A phenylalanine lies on a helix of the addiction module toxin RelE, from Pseudomonadota, with aliphatic side chains and several acidic ones for neighbours. This surface is the site for our binder, an antibody Fv. Every structure and binding outcome described here is computed, and none has been measured.

Target sequence: MMLPVVYRRRAQQDLVVAFDWFEEQRAQLGDEFLEAVQSTFRTIELYPEMFAVVHDEVRRAIVPRFPFAVFYLVEPRRTVVLRVLHTARNPALWPAARRRVR

Starting design: VH: EVQLVQSGAEVKKPGESLKISCKGSGYKFTKDAIGWVRQMPGKGLEWMGYINPDYFFIRYSEKFKVQVTISADKSISTAYLQWSSLKASDTAMYYCARLKRSKRGNVVLDVWGQGTLVTVSS VL: DIVMTQTPLSLSVTPGQPASISCRSSQSPDRKKKPATIHWYLQKPGQSPQLLIYEISNRFSGVPDRFSGSGSGTDFTLKISRVEAEDVGVYYCMQEYYGIMTFGQGTKVEIK

Predicted starting complex, target first:
């Protein structure tokens, strides 16, 4: 059962900041990062409950080959990406679940 | 043949919502990003932002990030540009274009849609 | 904060004569890893823009060899060696920086 991934503007901004940082390190490294994030999003779409809940209803999926994690919620007809954060971030700073994502 | 086909012209009143579309064909839609460009009457081209439908990556120019929403539905190979409340100053031609990233990381707009004229008047 | 300045803004050319369009970018302190590059687009009357030259000097597919681009640093030039009637339109330079494209004001090219 596939639940399409959507994401908040804050998650969009997280991706922009990370992409720019990787492109500053090496041309096309930002593209490699986005490919890994996309792979993670595909897994979330196909298997929304595969990754463990880490706080409240928020689930955390590790991005392969990069030190980043996708934080998301499962809703009846979609999955909602809340943040994309570096895995070295303090867990207390991870997003809280907000059923009022609308 | 790679094509971007946009939805038809719109005549709207201030305060109304609007969603215009850009359908891609002749290539793998999720492979390349789709950007939006505004051209106000008699004026030059202004970059608005883009979406990569495969990476779920959306980037807005600072001017437009609170004015519009860019989205896509990859199941029907379509990108969208959307206003929640139109203003008369939104009257313009809107183009979609395919973003191609070179091996050096540079971005070009290699295929353009035909444009969607949006007229917002009282 | 990049500004692209084109000169001239309008150009009237006798058929068969050369034309030259300049594009100057404002500098950004963040260019250490990716030197500025320029792309050129043509918008013919009543048409959508089309890619003409990419990465300073590379002609896009189907673009005649009378078009050439050059430049470095912040100063770039598009040249048309022999202007033809089909070359009429507005020429835009464009620079990409962190996924944000900035267009010049445009240069309108007309035939005398």
């Amino acid at each position: 059962m596939m639940l399409p991934v959507v994401y908040r503007r804050r998650a969009q901004q997280d991706l922009v900041v990370a992409f720019d940082w990787f492109e500053e390190q090496r041309a096309q490294l930002g593209d490699e990062f986005l490919e890994a994030v996309q792979s993670t999003f595909r897994t979330i779409e196909l298997y929304p409950e595969m990754f463990a809940v880490v706080h409240d209803e928020v689930r955390r999926a590790i991005v392969p080959r990069f030190p980043f994690a996708v934080f998301y919620l499962v809703e009846p007809r979609r999955t909602v990406v809340l943040r994309v954060l570096h895995t070295a971030r303090n867990p207390a700073l991870w997003p809280a679940a907000r059923r009022r994502v609308r | 043949e790679v094509q971007l086909v946009q939805s038809g012209a719109e005549v709207k009143k201030p305060g109304e919502s609007l969603k215009i579309s850009c359908k891609g064909s002749g290539y793998k839609f999720t492979k390349d990003a789709i950007g939006w460009v505004r051209q106000m009457p008699g004026k030059g081209l202004e970059w608005m932002g883009y979406i990569n439908p495969d990476y779920f990556f959306i980037r807005y120019s600072e001017k437009f990030k609170v004015q519009v929403t860019i989205s896509a539905d990859k199941s029907i190979s379509t990108a969208y540009l959307q206003w929640s409340s139109l203003k008369a100053s939104d009257t313009a031609m809107y183009y979609c274009a395919r973003l191609k990233r070179s091996k050096r990381g540079n971005v070009v707009l290699d295929v353009w849609g035909q444009g969607t004229l949006v007229t917002v008047s009282s | 904060d990049i500004v692209m300045t084109q000169t001239p803004l309008s150009l009237s050319v006798t058929p068969g004569q050369p034309a030259s369009i300049s594009c100057r970018s404002s500098q950004s302190p963040d260019r250490k890893k990716k030197p500025a590059t320029i792309h050129w687009y043509l918008q013919k009357p009543g048409q959508s823009p089309q890619l003409l030259i990419y990465e300073i000097s590379n002609r896009f597919s189907g673009v005649p060899d009378r078009f050439s681009g050059s430049g470095s640093g912040t100063d770039f030039t598009l040249k048309i060696s022999r202007v033809e009637a089909e070359d009429v339109g507005v020429y835009y330079c464009m620079q990409e920086y962190y996924g944000i494209m900035t267009f010049g004001q445009g240069t309108k090219v007309e035939i005398k």

Binder residues carry H: for the heavy chain or L: for the light chain, and residues without a prefix belong to the target. Numbering runs sequentially along each chain and follows no antibody scheme. Each trial makes one substitution in the current lead, which at first is the starting design.

Trial 1 is L:Y98I, and the predicted call is better. In CDR-L3, L:Tyr98 rests against Glu24, whereas the isoleucine lies against Asp20 and Glu23. Its neighbour L:Tyr97 now reaches Glu24, packing there and forming a hydrogen bond. The smaller side chain probably lets the loop settle more closely along the acidic helix. This variant becomes the current lead.

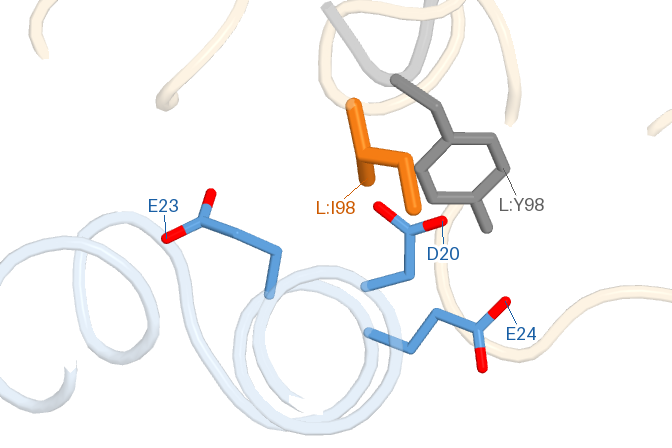
L:Y98I, with the old side chain in gray, the new one in orange, and target residues Asp20, Glu23 and Glu24 in blue. Throughout, dashed lines are the polar contacts of just the one model drawn; the description keeps to bonds found in a majority of the models.

In trial 2, the H:Y50D variant is predicted to bind far less tightly than the current lead. H:Tyr50, in CDR-H2, only grazes Phe19, yet with aspartate the complex cannot be modelled reliably. So slight a contact does not explain the loss. The tyrosine may support the surrounding loops, or a new negative charge may be unwelcome near an acidic surface.

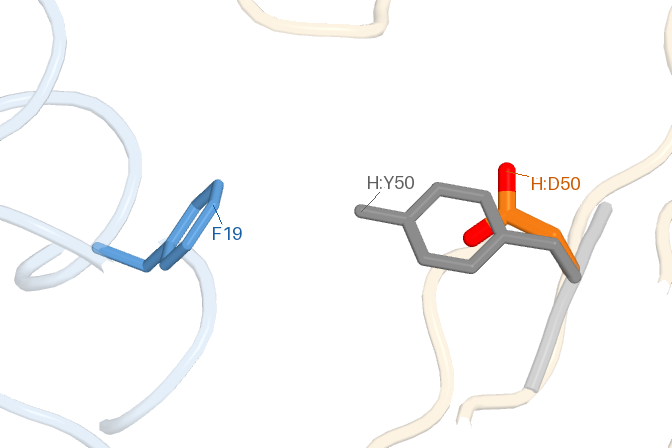
H:Y50D beside target residue Phe19.

Carrying H:F57Q in trial 3, the binder is greatly impaired in predicted binding. H:Phe57, also in CDR-H2, sits in a hydrophobic patch formed by Leu15, Val16, Phe19 and Leu34. The glutamine variant has no trustworthy placement on the target. A polar amide is presumably a poor replacement for a ring among these nonpolar side chains.

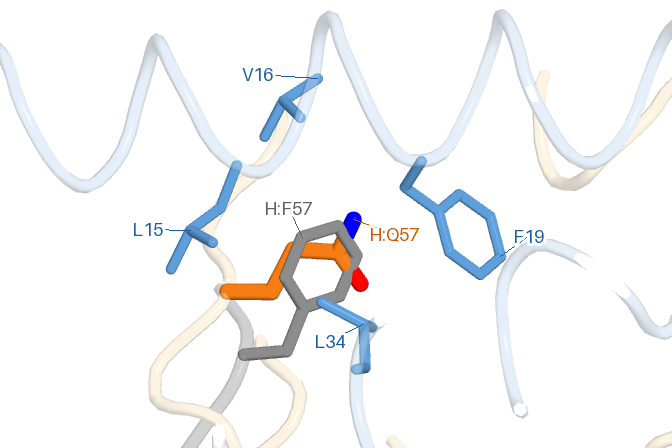
H:F57Q with target residues Leu15, Val16, Phe19 and Leu34.

In trial 4, the computed effect of H:R101T on binding is strongly negative. In the current lead, H:Arg101 reaches from CDR-H3 to form salt bridges with Glu23 and Asp31. Threonine is short and uncharged, and no dependable bound structure emerges with it. Losing the charge pairing is the likely cause.

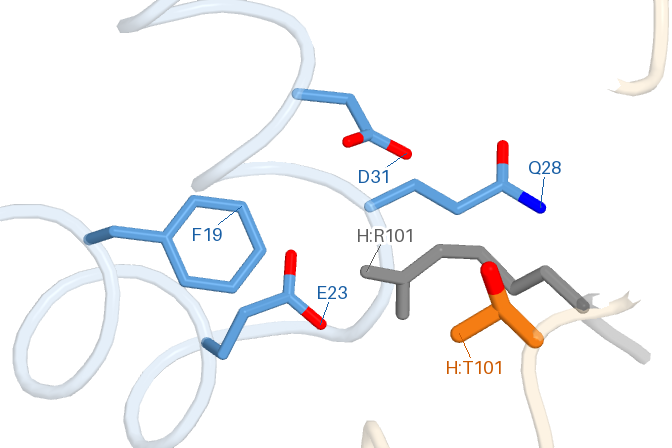
H:R101T with target residues Phe19, Glu23, Gln28 and Asp31.

Trial 5, H:F57A, is a large loss for predicted binding. Alanine removes the ring that meets Leu15, Val16, Phe19 and Leu34, and the binder's position becomes uncertain. Since alanine is itself nonpolar, avoiding polarity appears insufficient here: the side chain also needs enough bulk to cover the patch.

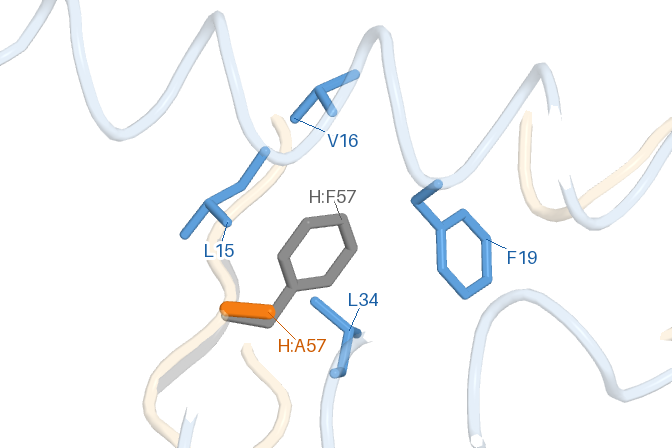
H:F57A, laid onto the earlier design's pose, with target residues Leu15, Val16, Phe19 and Leu34.

Trial 6 is H:Y55T, and the predicted call is far worse. H:Tyr55, in CDR-H2, lies across Leu34 and Glu35, hydrogen-bonds to Glu35, and makes a backbone hydrogen bond to Tyr7. The threonine variant gives no convincing complex. Threonine keeps a hydroxyl, but it probably lacks both the reach and the broad packing face of tyrosine.

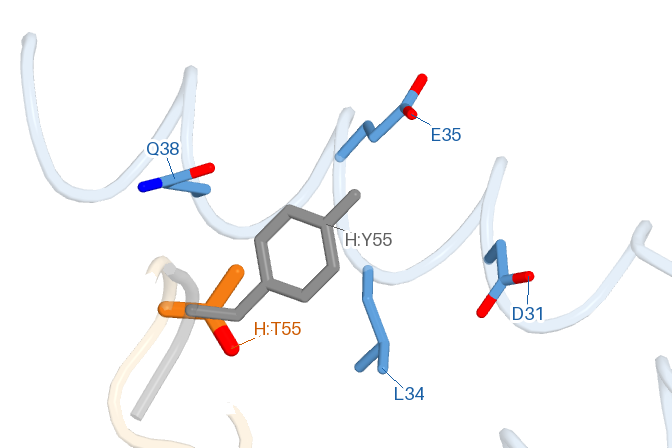
H:Y55T, laid onto the earlier design's pose, with target residues Asp31, Leu34, Glu35 and Gln38.

In trial 7, the L:D30L variant is expected to bind about as tightly as the current lead. Neither aspartate nor leucine at this CDR-L1 position keeps a stable contact with the target. Removing a negative charge seems to achieve little when it sits away from the interface, and the substitution is not kept.

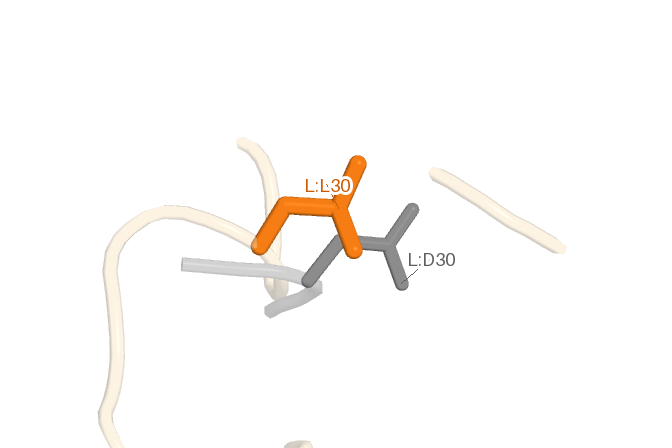
L:D30L, with no target residue close enough to be drawn.

Carrying L:K34R in trial 8, the binder is improved in predicted binding. L:Lys34, in CDR-L1, already forms a salt bridge with Glu23. Arginine preserves it, adds a hydrogen bond to the backbone of Glu23, and lies against Glu24, Arg26 and Ala27. L:Ile98 also gains contact with Glu24. The charge is the same, so the benefit plausibly comes from the longer side chain and its flat guanidinium group, which donates hydrogen bonds in several directions. The current lead now carries L:Y98I and L:K34R.

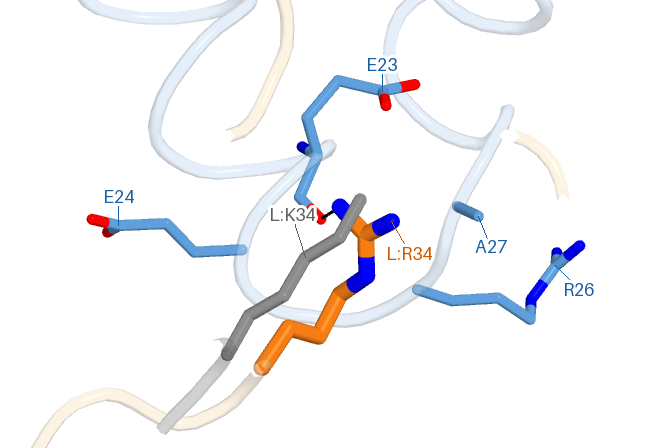
L:K34R with target residues Glu23, Glu24, Arg26 and Ala27.

In trial 9, the modelled effect of H:R59V on binding is strongly negative. H:Arg59, in CDR-H2, forms a salt bridge with Asp20. Valine offers nothing to a carboxylate, which may be why this variant cannot be placed on the target with any assurance.

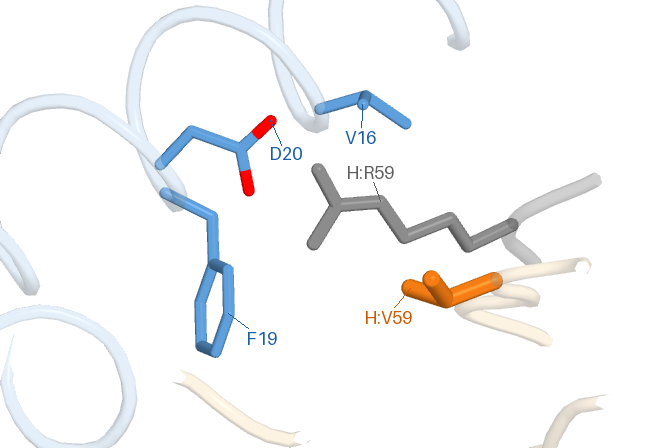
H:R59V with target residues Val16, Phe19 and Asp20.

Trial 10, H:F57L, is a loss for predicted binding. Leucine still touches Leu15, Val16, Phe19 and Leu34, although the neighbouring H:Phe56 loses its backbone hydrogen bond to Tyr7. The penalty is milder than with glutamine or alanine. Together, these variants suggest that hydrophobic bulk does part of the job and that the larger aromatic ring fits the patch more fully.

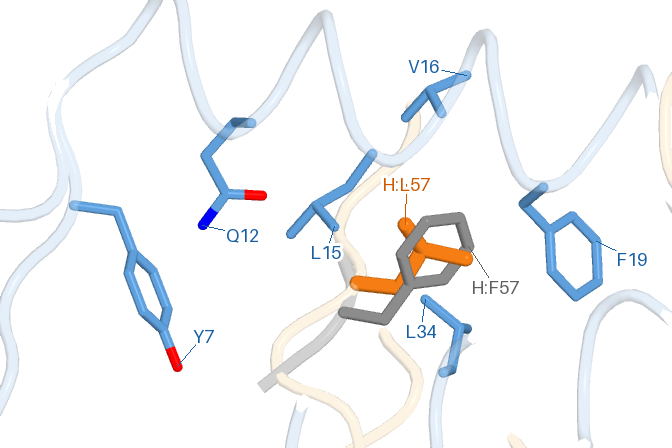
H:F57L with target residues Tyr7, Gln12, Leu15, Val16, Phe19 and Leu34.

Trial 11 is H:D54K, and the predicted call is better. H:Asp54, in CDR-H2, makes a backbone hydrogen bond to Gln38. Lysine retains that bond and adds a salt bridge with Glu35. Nearby, H:Tyr55 gains packing against Gln38 and H:Arg59 against Val16, while H:Phe56 stops packing against Tyr7. Reversing the charge probably helps by giving Glu35 a partner where there was another acid. The substitution joins the current lead.

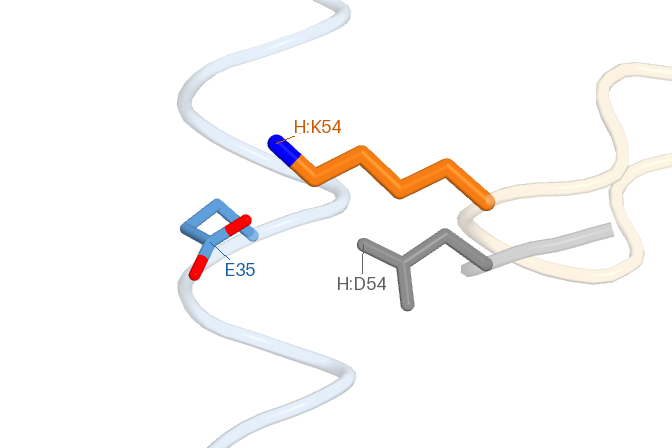
H:D54K beside target residue Glu35.

In trial 12, the L:Y97R variant is predicted to bind about as tightly as the current lead. In CDR-L3, the tyrosine's hydrogen bond and packing with Glu24 give way to a salt bridge with the same residue. L:Lys33 and L:Arg34 also gain backbone hydrogen bonds to Glu24. The exchange appears to be even, so a new salt bridge must be weighed against what it replaces. L:Tyr97 stays.

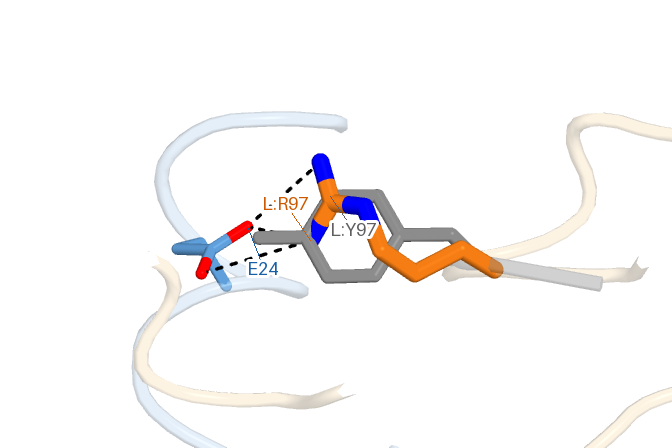
L:Y97R beside target residue Glu24.

Carrying H:R59S in trial 13, the binder is severely impaired in computed binding. In the current lead, H:Arg59 both leans on Val16 and pairs with Asp20, and with serine the bound arrangement is unresolved. A small polar residue fares poorly just as valine does, which points to a need for length, positive charge or both.

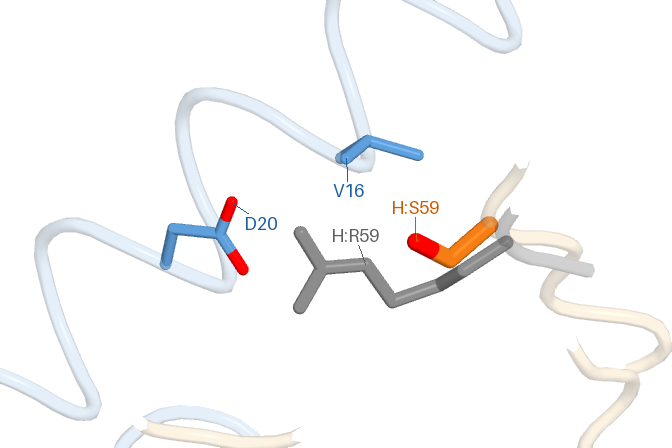
H:R59S with target residues Val16 and Asp20.

In trial 14, the predicted effect of H:F56D on binding is neutral. H:Phe56, in CDR-H2, makes a backbone hydrogen bond to Tyr7, whereas aspartate only brushes that residue. Neither the ring nor that bond seems to contribute much, although the position lies between two sensitive aromatic residues. The current lead is unchanged.

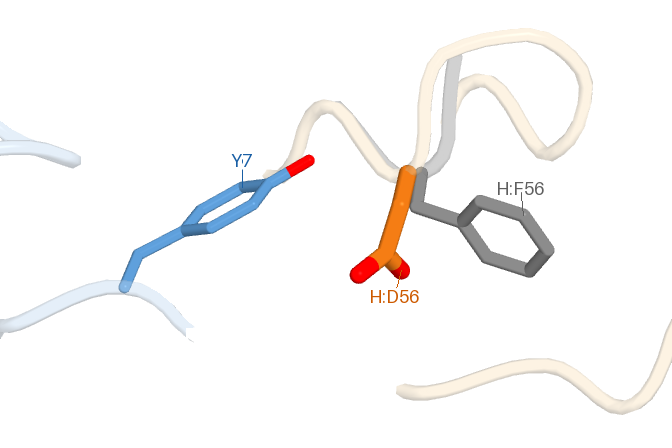
H:F56D beside target residue Tyr7.

Trial 15, H:R104K, is modelled as binding-neutral. Arginine and lysine at this CDR-H3 position both make only glancing contact with Ala27. With the charge conserved and so little contact at stake, there is probably nothing to distinguish them, and the substitution is not carried forward.

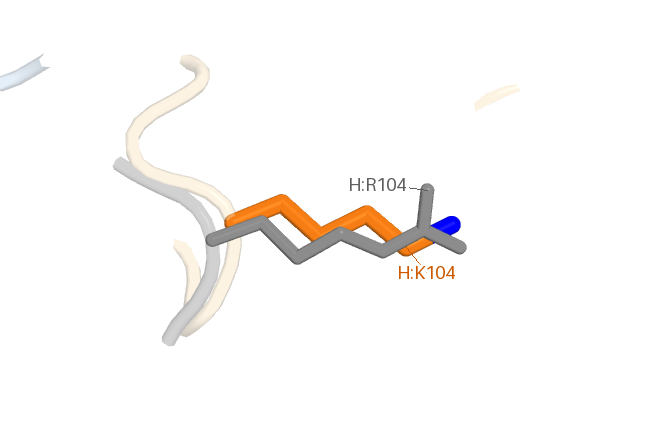
L:K34R's reverse exchange on the heavy chain, H:R104K, with no target residue close enough to be drawn.

The best design of the series combines L:Y98I, L:K34R and H:D54K. It is predicted to bind far better than the starting design, and its interface is modelled with confidence.

Final design: VH: EVQLVQSGAEVKKPGESLKISCKGSGYKFTKDAIGWVRQMPGKGLEWMGYINPKYFFIRYSEKFKVQVTISADKSISTAYLQWSSLKASDTAMYYCARLKRSKRGNVVLDVWGQGTLVTVSS VL: DIVMTQTPLSLSVTPGQPASISCRSSQSPDRKKRPATIHWYLQKPGQSPQLLIYEISNRFSGVPDRFSGSGSGTDFTLKISRVEAEDVGVYYCMQEYIGIMTFGQGTKVEIK

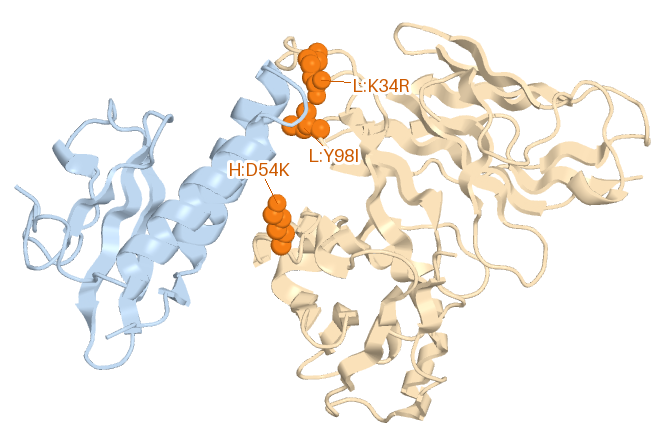
The whole final complex, with the target in pale blue, the binder in pale orange, and the side chains changed by L:Y98I, L:K34R and H:D54K as orange spheres.

Against this target, the predictions favor aromatic packing flanked by long, positively charged side chains. H:Phe57 covers Leu15, Val16, Phe19 and Leu34, while H:Tyr55 spans Leu34, Glu35 and Gln38. H:Tyr50 is also worth keeping, despite its slight direct contact. Around these rings, the target's acids find partners: H:Arg59 for Asp20, H:Arg101 for Glu23 and Asp31, H:Lys54 for Glu35, and L:Arg34, in preference to lysine, for Glu23. In CDR-L3, isoleucine is favored over tyrosine at L:98, and either tyrosine or arginine at L:97 serves Glu24.

The predictions argue against giving up the rings at H:50, H:55 and H:57, against short, uncharged residues at H:59 and H:101, and against aspartate at H:54. The substitutions tried at L:30, H:56 and H:104 make little difference, so charge and shape seem to count mainly where a side chain has a target partner within reach.